A nanobody against tRNA 2-thiouridine synthesizing protein B

A surface that mixes charged and nonpolar groups poses a difficult problem: a binder gains by covering the nonpolar groups, but pays for any charge it strips of water without supplying a partner. Such a site occurs on tRNA 2-thiouridine synthesizing protein B from Tolumonas, where carboxylates and lysines lie among aromatic and aliphatic side chains. All structures and binding effects described here were computed, and however reasonable they seem, none was measured.

Target sequence: MLHVISSSPFAQTTLQNCLEFMQSDDQLVLVQDAVIATAVDKWSSILGNREVYVLHEDLQARALKAKVGKIITMEGYVDLVVTYGSPLCW

Starting nanobody: QVQLVETGGGLVQPGGSLKLSCAASGSDSKFDSMGWYRQAPGKQRELVATMLSDGSFVSEDSVKGRFTISRDNAKNTVYLQMNSLKPEDTAVYYCNAFLVSGGPREYWGQGTQVTVSS

Predicted starting complex, target first:
């Protein structure tokens, strides 16, 4: 299952809730304000062992540099949806 | 089976230049990203620069203005032009390629040594 988080983990608990809900073969994509989780030490440490995708456009728009995760384009995100089906959005 | 082969490493004096090349074989797919990481002795591997399939790129601040990443999609090859080399750039440089289509997969080269010393 593909999970998509759009809210900052400093504003909402949705990323934490998603991480507790996810199964081992689920995939996680961070978009919009959620991309900050890849760029700060607290959350990059929490995410560090997990395959996490982060949208380049949203990092660039917020002047953030990811410390963890795989940076993808919108085209890469579409490929994930084709592969894993309609996402569960949080 | 996909293989990444790095070339272009070597010994160079401070202020010198090297051009790394990494060719991917065993796949006709356009990789979502191709790029370079490096690992100095006693340190963790770090991203140097990566180029995404749309032509955008990400690079570390310490190499901005000195290193230039480029791709030749027809050859499935990524290049790293390294100018104004410093002793701090001494490391093993690893090619990395990432593909999402058909399920996410990551590939690594064997690494090429870059040594900057007088």
């Amino acid at each position: 299952m593909l999970h998509v988080i759009s809210s900052s983990p400093f504003a909402q608990t949705t990323l934490q809730n998603c991480l507790e809900f996810m199964q081992s073969d689920d995939q996680l994509v961070l978009v919009q304000d959620a991309v900050i989780a890849t760029a700060v030490d607290k959350w990059s440490s929490i995410l560090g062992n997990r395959e996490v995708y982060v949208l380049h456009e949203d990092l660039q728009a917020r002047a953030l540099k990811a410390k963890v995760g795989k940076i993808i384009t919108m085209e890469g995100y579409v490929d994930l949806v084709v592969t894993y089906g309609s996402p569960l959005c949080w | 089976q996909v293989q990444l082969v790095e070339t272009g490493g070597g010994l160079v004096q401070p202020g010198g230049s090297l051009k790394l090349s990494c060719a991917a074989s065993g796949s006709d797919s356009k990789f979502d990203s191709m790029g370079w990481y490096r690992q100095a002795p006693g340190k963790q591997r770090e991203l140097v620069a990566t180029m995404l399939s749309d032509g955008s790129f990400v690079s570390e601040d310490s190499v901005k203005g000195r290193f230039t990443i480029s791709r030749d999609n027809a050859k499935n090859t990524v290049y790293l032009q390294m100018n104004s080399l410093k002793p701090e750039d001494t490391a093993v440089y690893y090619c990395n390629a990432f593909l999402v289509s058909g399920g996410p997969r990551e590939y690594w080269g064997q690494g090429t040594q870059v040594t900057v010393s007088s």

Numbering runs sequentially along each chain rather than by an antibody scheme, and residues belong to the nanobody unless marked as the target's. In the starting model, CDR2 lay against target H56, I71 and T73, while CDR3 covered target Y53, K70, D79, L80 and Y84. Framework D61 formed a salt bridge with target K65, as did E106 with target K70.

1. P104F, in CDR3, was predicted to strengthen binding over the starting design. Proline had rested against target Y53 and Y84; phenylalanine lay against target E51, Y53 and K70 and made a backbone hydrogen bond to target Y84. New hydrogen bonds also joined S53 to target T73 and G102 to target T83, so a resettled interface may have contributed alongside the larger ring. This variant became the current lead.

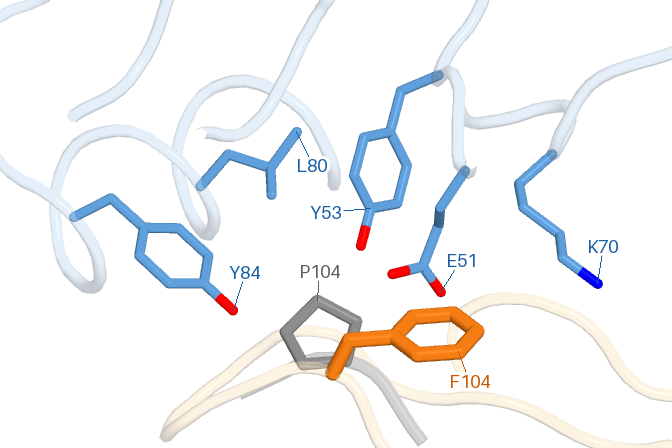
P104F beside target E51, Y53, K70, L80 and Y84, with the old side chain gray, the new one orange and target residues blue. Only one of the repeated predictions is pictured each time, with dashes for its possible hydrogen bonds; the text follows the consensus of the predictions, so the two can differ.

2. With F104Q, predicted binding was greatly reduced. Glutamine kept none of phenylalanine's contacts and found no lasting replacement, suggesting that a flexible amide was a poor match for the surface around target Y53.

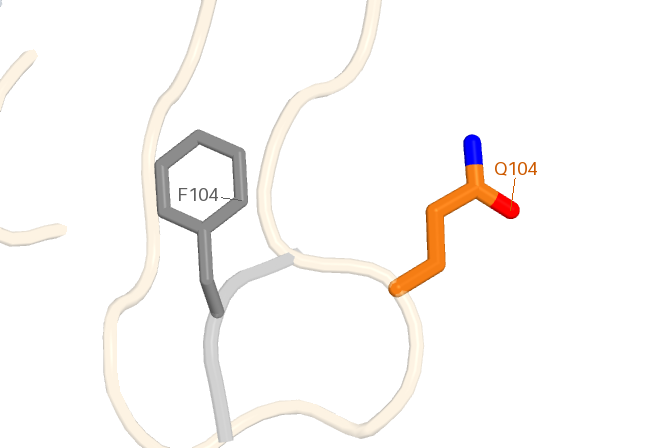
F104Q, with the earlier binder overlaid on the variant's pose and no target residue within drawing range.

3. V100W, also in CDR3, was expected to hurt binding severely. Valine had nestled against target D79 and L80, whereas the tryptophan variant could not be placed reliably. The indole was probably too bulky for the space beside this helix.

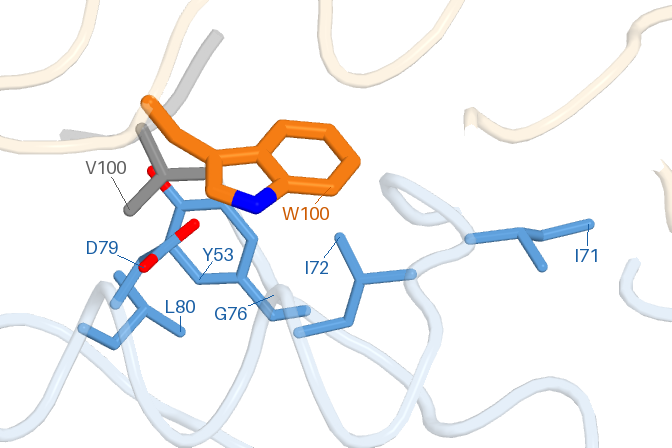
V100W overlaid on the earlier pose, with target Y53, I71, I72, G76, D79 and L80.

4. The D32Y/D54E/S56T/F104L variant was predicted to bind far worse. It removed a negative charge near target D79, but also altered the residues touching target T73 and H56 and replaced the ring at 104. No dependable binding geometry emerged, and no single mutation could be blamed.

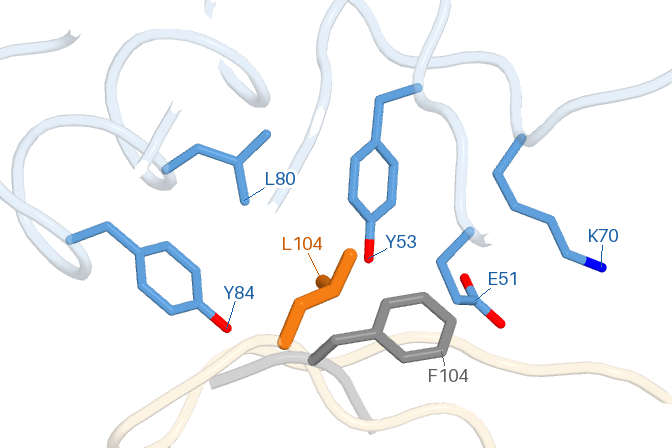
F104L with target E51, Y53, K70, L80 and Y84.

5. K30Y/G103H/F104N/E106N was predicted to weaken binding sharply. K30 and E106 had formed salt bridges with target E75 and K70, respectively, and G103 had grazed target T83 and Y84. Losing those charges along with the phenyl ring was plausibly costly, although the new complex was too uncertain to interpret.

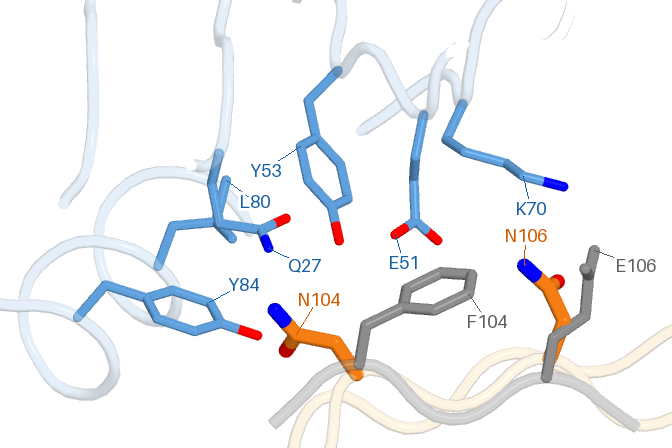
F104N/E106N overlaid on the earlier pose, with target Q27, E51, Y53, K70, L80 and Y84.

6. S56H, in CDR2, greatly diminished predicted binding. The serine had hydrogen-bonded to target H56, and the variant had no well-defined placement. An imidazole may not have fitted where a small hydroxyl did.

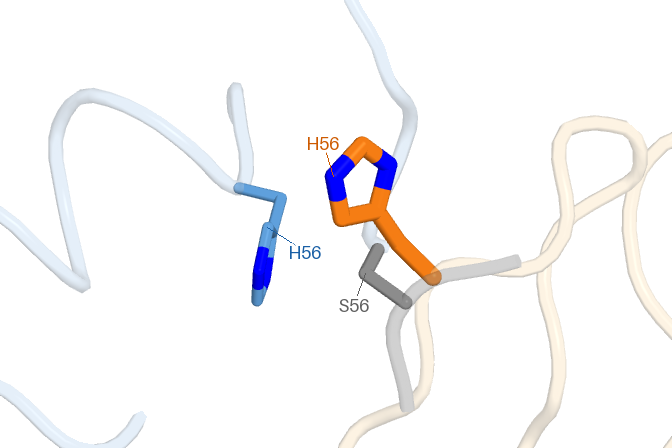
The nanobody mutation S56H beside target H56.

7. For D32N/S53Q/D54L/F104N, predicted binding was much reduced. The mutations affected S53, which had hydrogen-bonded to target T73 and E75, the aspartates near target D79 and E57, and the ring against target Y53. Their effects could not be separated, and the model gave no trustworthy new contacts.

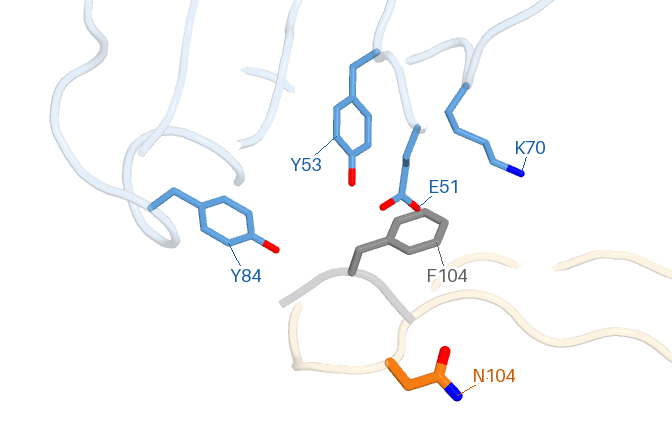
F104N overlaid on the earlier pose, with target E51, Y53, K70 and Y84.

8. D54T/S56V/F104Y/E106S was expected to hurt binding badly. Valine could not reproduce serine's hydrogen bond to target H56, nor serine the glutamate's salt bridge to target K70. With these changes and an unresolved orientation, the variant said little about tyrosine at 104 itself.

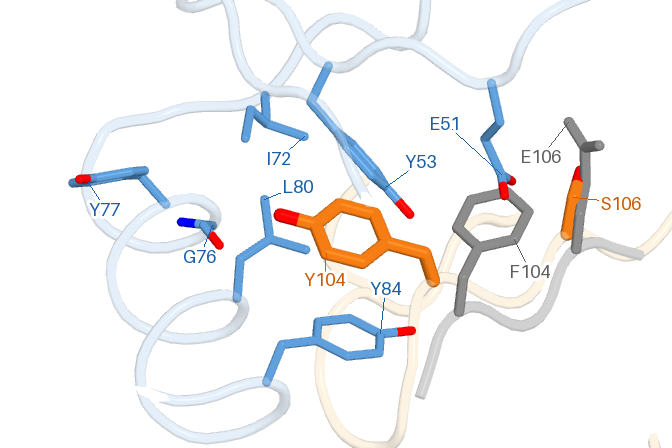
F104Y/E106S overlaid on the earlier pose, with target E51, Y53, I72, G76, Y77, L80 and Y84.

9. V100I was predicted to boost binding. Isoleucine retained valine's contacts with target D79 and L80, reached target Y53 and G76, and made a backbone hydrogen bond to target T83. One extra carbon apparently filled a space too small for tryptophan. The current lead now carried V100I/P104F.

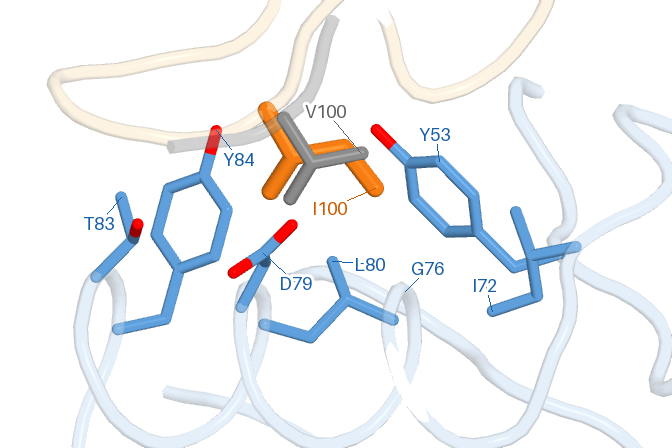
V100I with target Y53, I72, G76, D79, L80, T83 and Y84.

10. S53D, in CDR2, left predicted binding essentially unchanged. Aspartate kept the hydrogen bond to target T73, lost that to target E75, and brought negative charge near target E75 and D79. The site seemed to tolerate this small side chain despite its charge, but the current lead was not replaced.

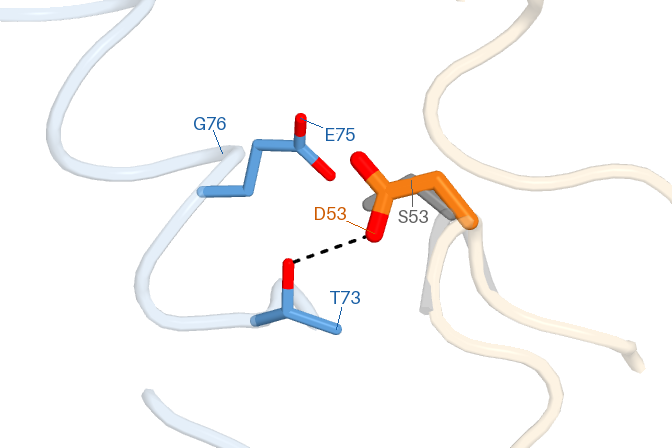
S53D with target T73, E75 and G76.

11. S33D, in CDR1, was predicted to weaken binding greatly. Neither serine nor aspartate touched the target consistently, so the contacts did not explain the loss.

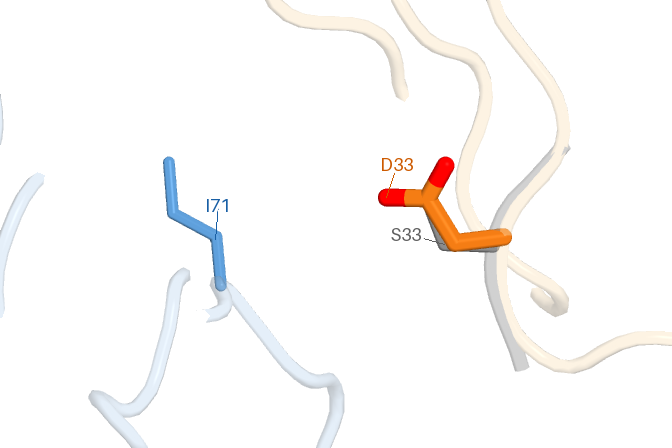
S33D with target I71.

12. The E106D variant was predicted to bind worse. The CDR3 glutamate had formed a salt bridge with target K70, which aspartate only brushed. Since the charge was preserved, the shorter reach was the likely cause.

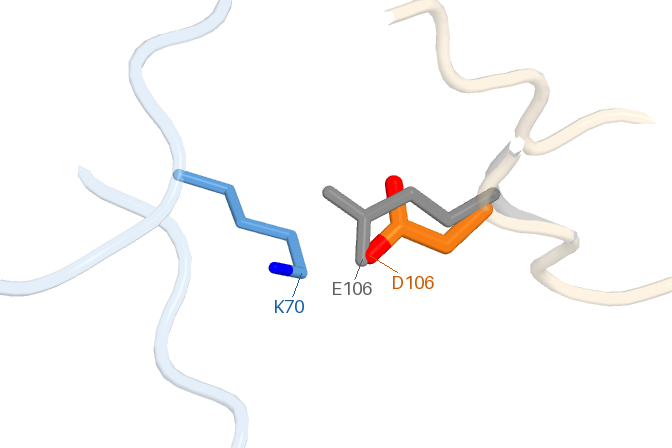
E106D with target K70.

13. S53N/V58T/S101D/E106W sharply reduced predicted binding. The nanobody adopted a different pose, without the hydrogen bonds from position 53 or the salt bridge from 106. W106 instead lay against target F10, Q12, T13 and Q16 and hydrogen-bonded to the backbone of target P9. These contacts apparently did not compensate for the original interface.

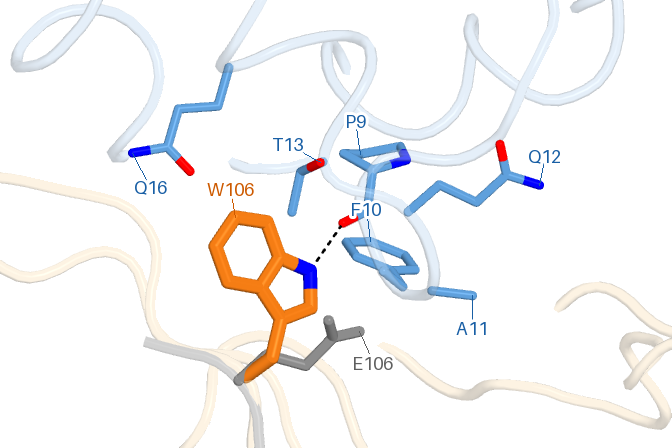
E106W with target P9, F10, A11, Q12, T13 and Q16, the earlier binder overlaid on the variant's pose.

14. L52F, in CDR2, was predicted to diminish binding greatly. Phenylalanine touched target H56, I71 and T73 just as leucine had, but S53 lost its hydrogen bond to target T73, V58 left target I71, and I100 left target Y53. The larger ring may have wedged the surfaces apart.

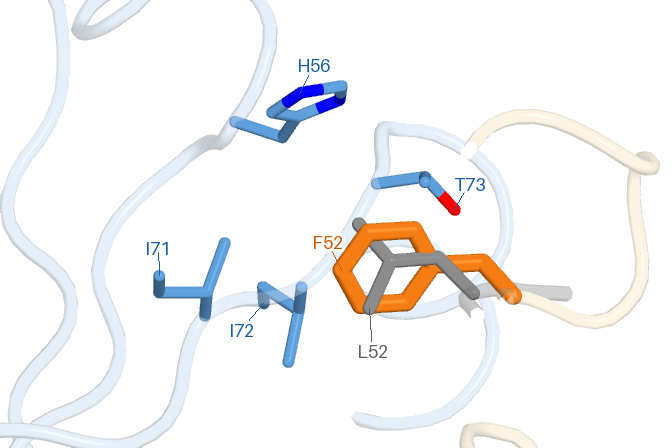
L52F with target H56, I71, I72 and T73.

15. With S101R, in CDR3, predicted binding was about the same. Serine had only skimmed target D79 and T83, whereas arginine lay against target D79 and formed a salt bridge with it. The cost of desolvating and ordering a long charged side chain may have cancelled the gain, and the mutation was not kept.

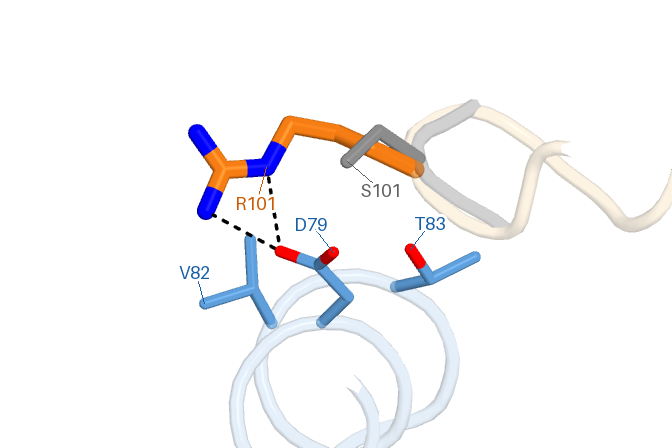
S101R with target D79, V82 and T83.

16. D32N/S53D/S101L/F104P improved predicted binding. In CDR1, N32 replaced a like-charge pairing with a hydrogen bond to target D79. L101 settled against target D79 and V82, D53 kept the hydrogen bond to target T73, and the restored proline touched only target Y84, while F98 regained target Y53. Because S53D alone had been neutral and phenylalanine had earlier outperformed proline, D32N and S101L were plausible contributors, but neither was isolated. All four mutations passed into the current lead.

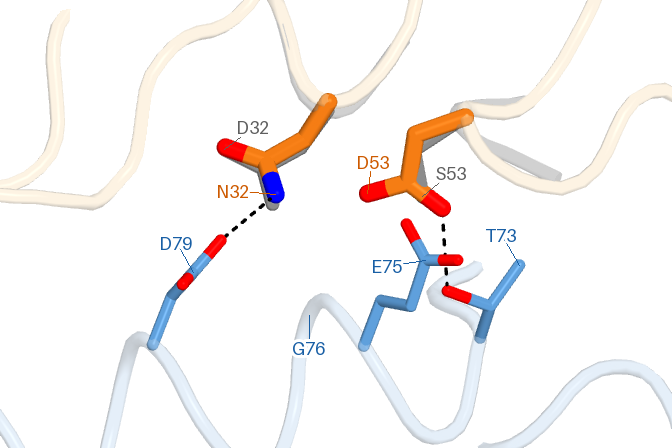
D32N/S53D with target T73, E75, G76 and D79.

17. D53Y was expected to hurt binding severely. Aspartate had hydrogen-bonded to target T73 and lain against target E75, but tyrosine made only glancing contact with the threonine. N32 shifted from target D79 to target I71 and I72, and V58 lost target H56 and I71. The bulky ring seemed to displace its neighbours, and the mutation was discarded.

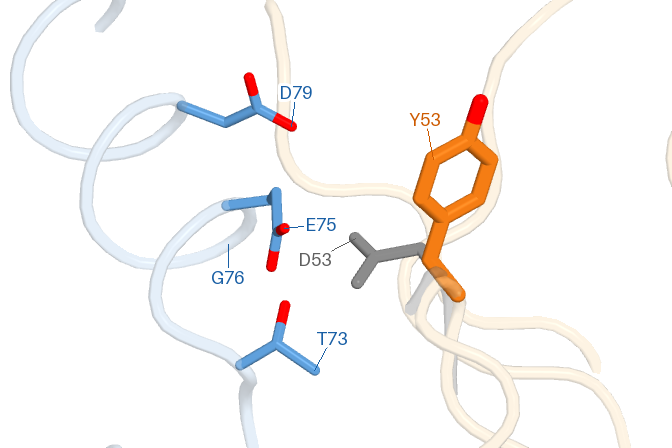
D53Y with target T73, E75, G76 and D79.

The best design was variant 16, which differed from the start by D32N/S53D/V100I/S101L. It was predicted to bind far better than the starting nanobody, and its interface was modelled with confidence.

Final nanobody: QVQLVETGGGLVQPGGSLKLSCAASGSDSKFNSMGWYRQAPGKQRELVATMLDDGSFVSEDSVKGRFTISRDNAKNTVYLQMNSLKPEDTAVYYCNAFLILGGPREYWGQGTQVTVSS

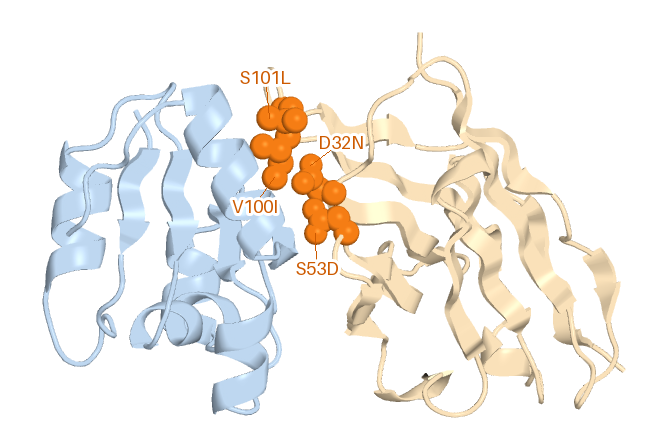
The final complex, with the target pale blue, the nanobody pale orange and side chains that differ from the start as orange spheres.

The predictions favor medium-sized aliphatic side chains against the target helix: isoleucine at 100 over target G76, D79 and L80 and, less certainly, leucine at 101 beside target V82. Nearby, F98 covers target Y53 and K70, and position 104 accepts phenylalanine or proline, depending on context. In CDR2, they favor leucine at 52, serine or aspartate at 53 to bond with target T73, and serine at 56 to bond with target H56. Target K70 is best met by the full reach of glutamate at 106. The final model also pairs K30 with target E75, D61 with target K65, and a neutral amide at 32 with target D79, though none of these was tested alone. The changes to avoid are aromatic rings at 52, 53, 56 and 100, glutamine at 104, and aspartate at 33 or 106.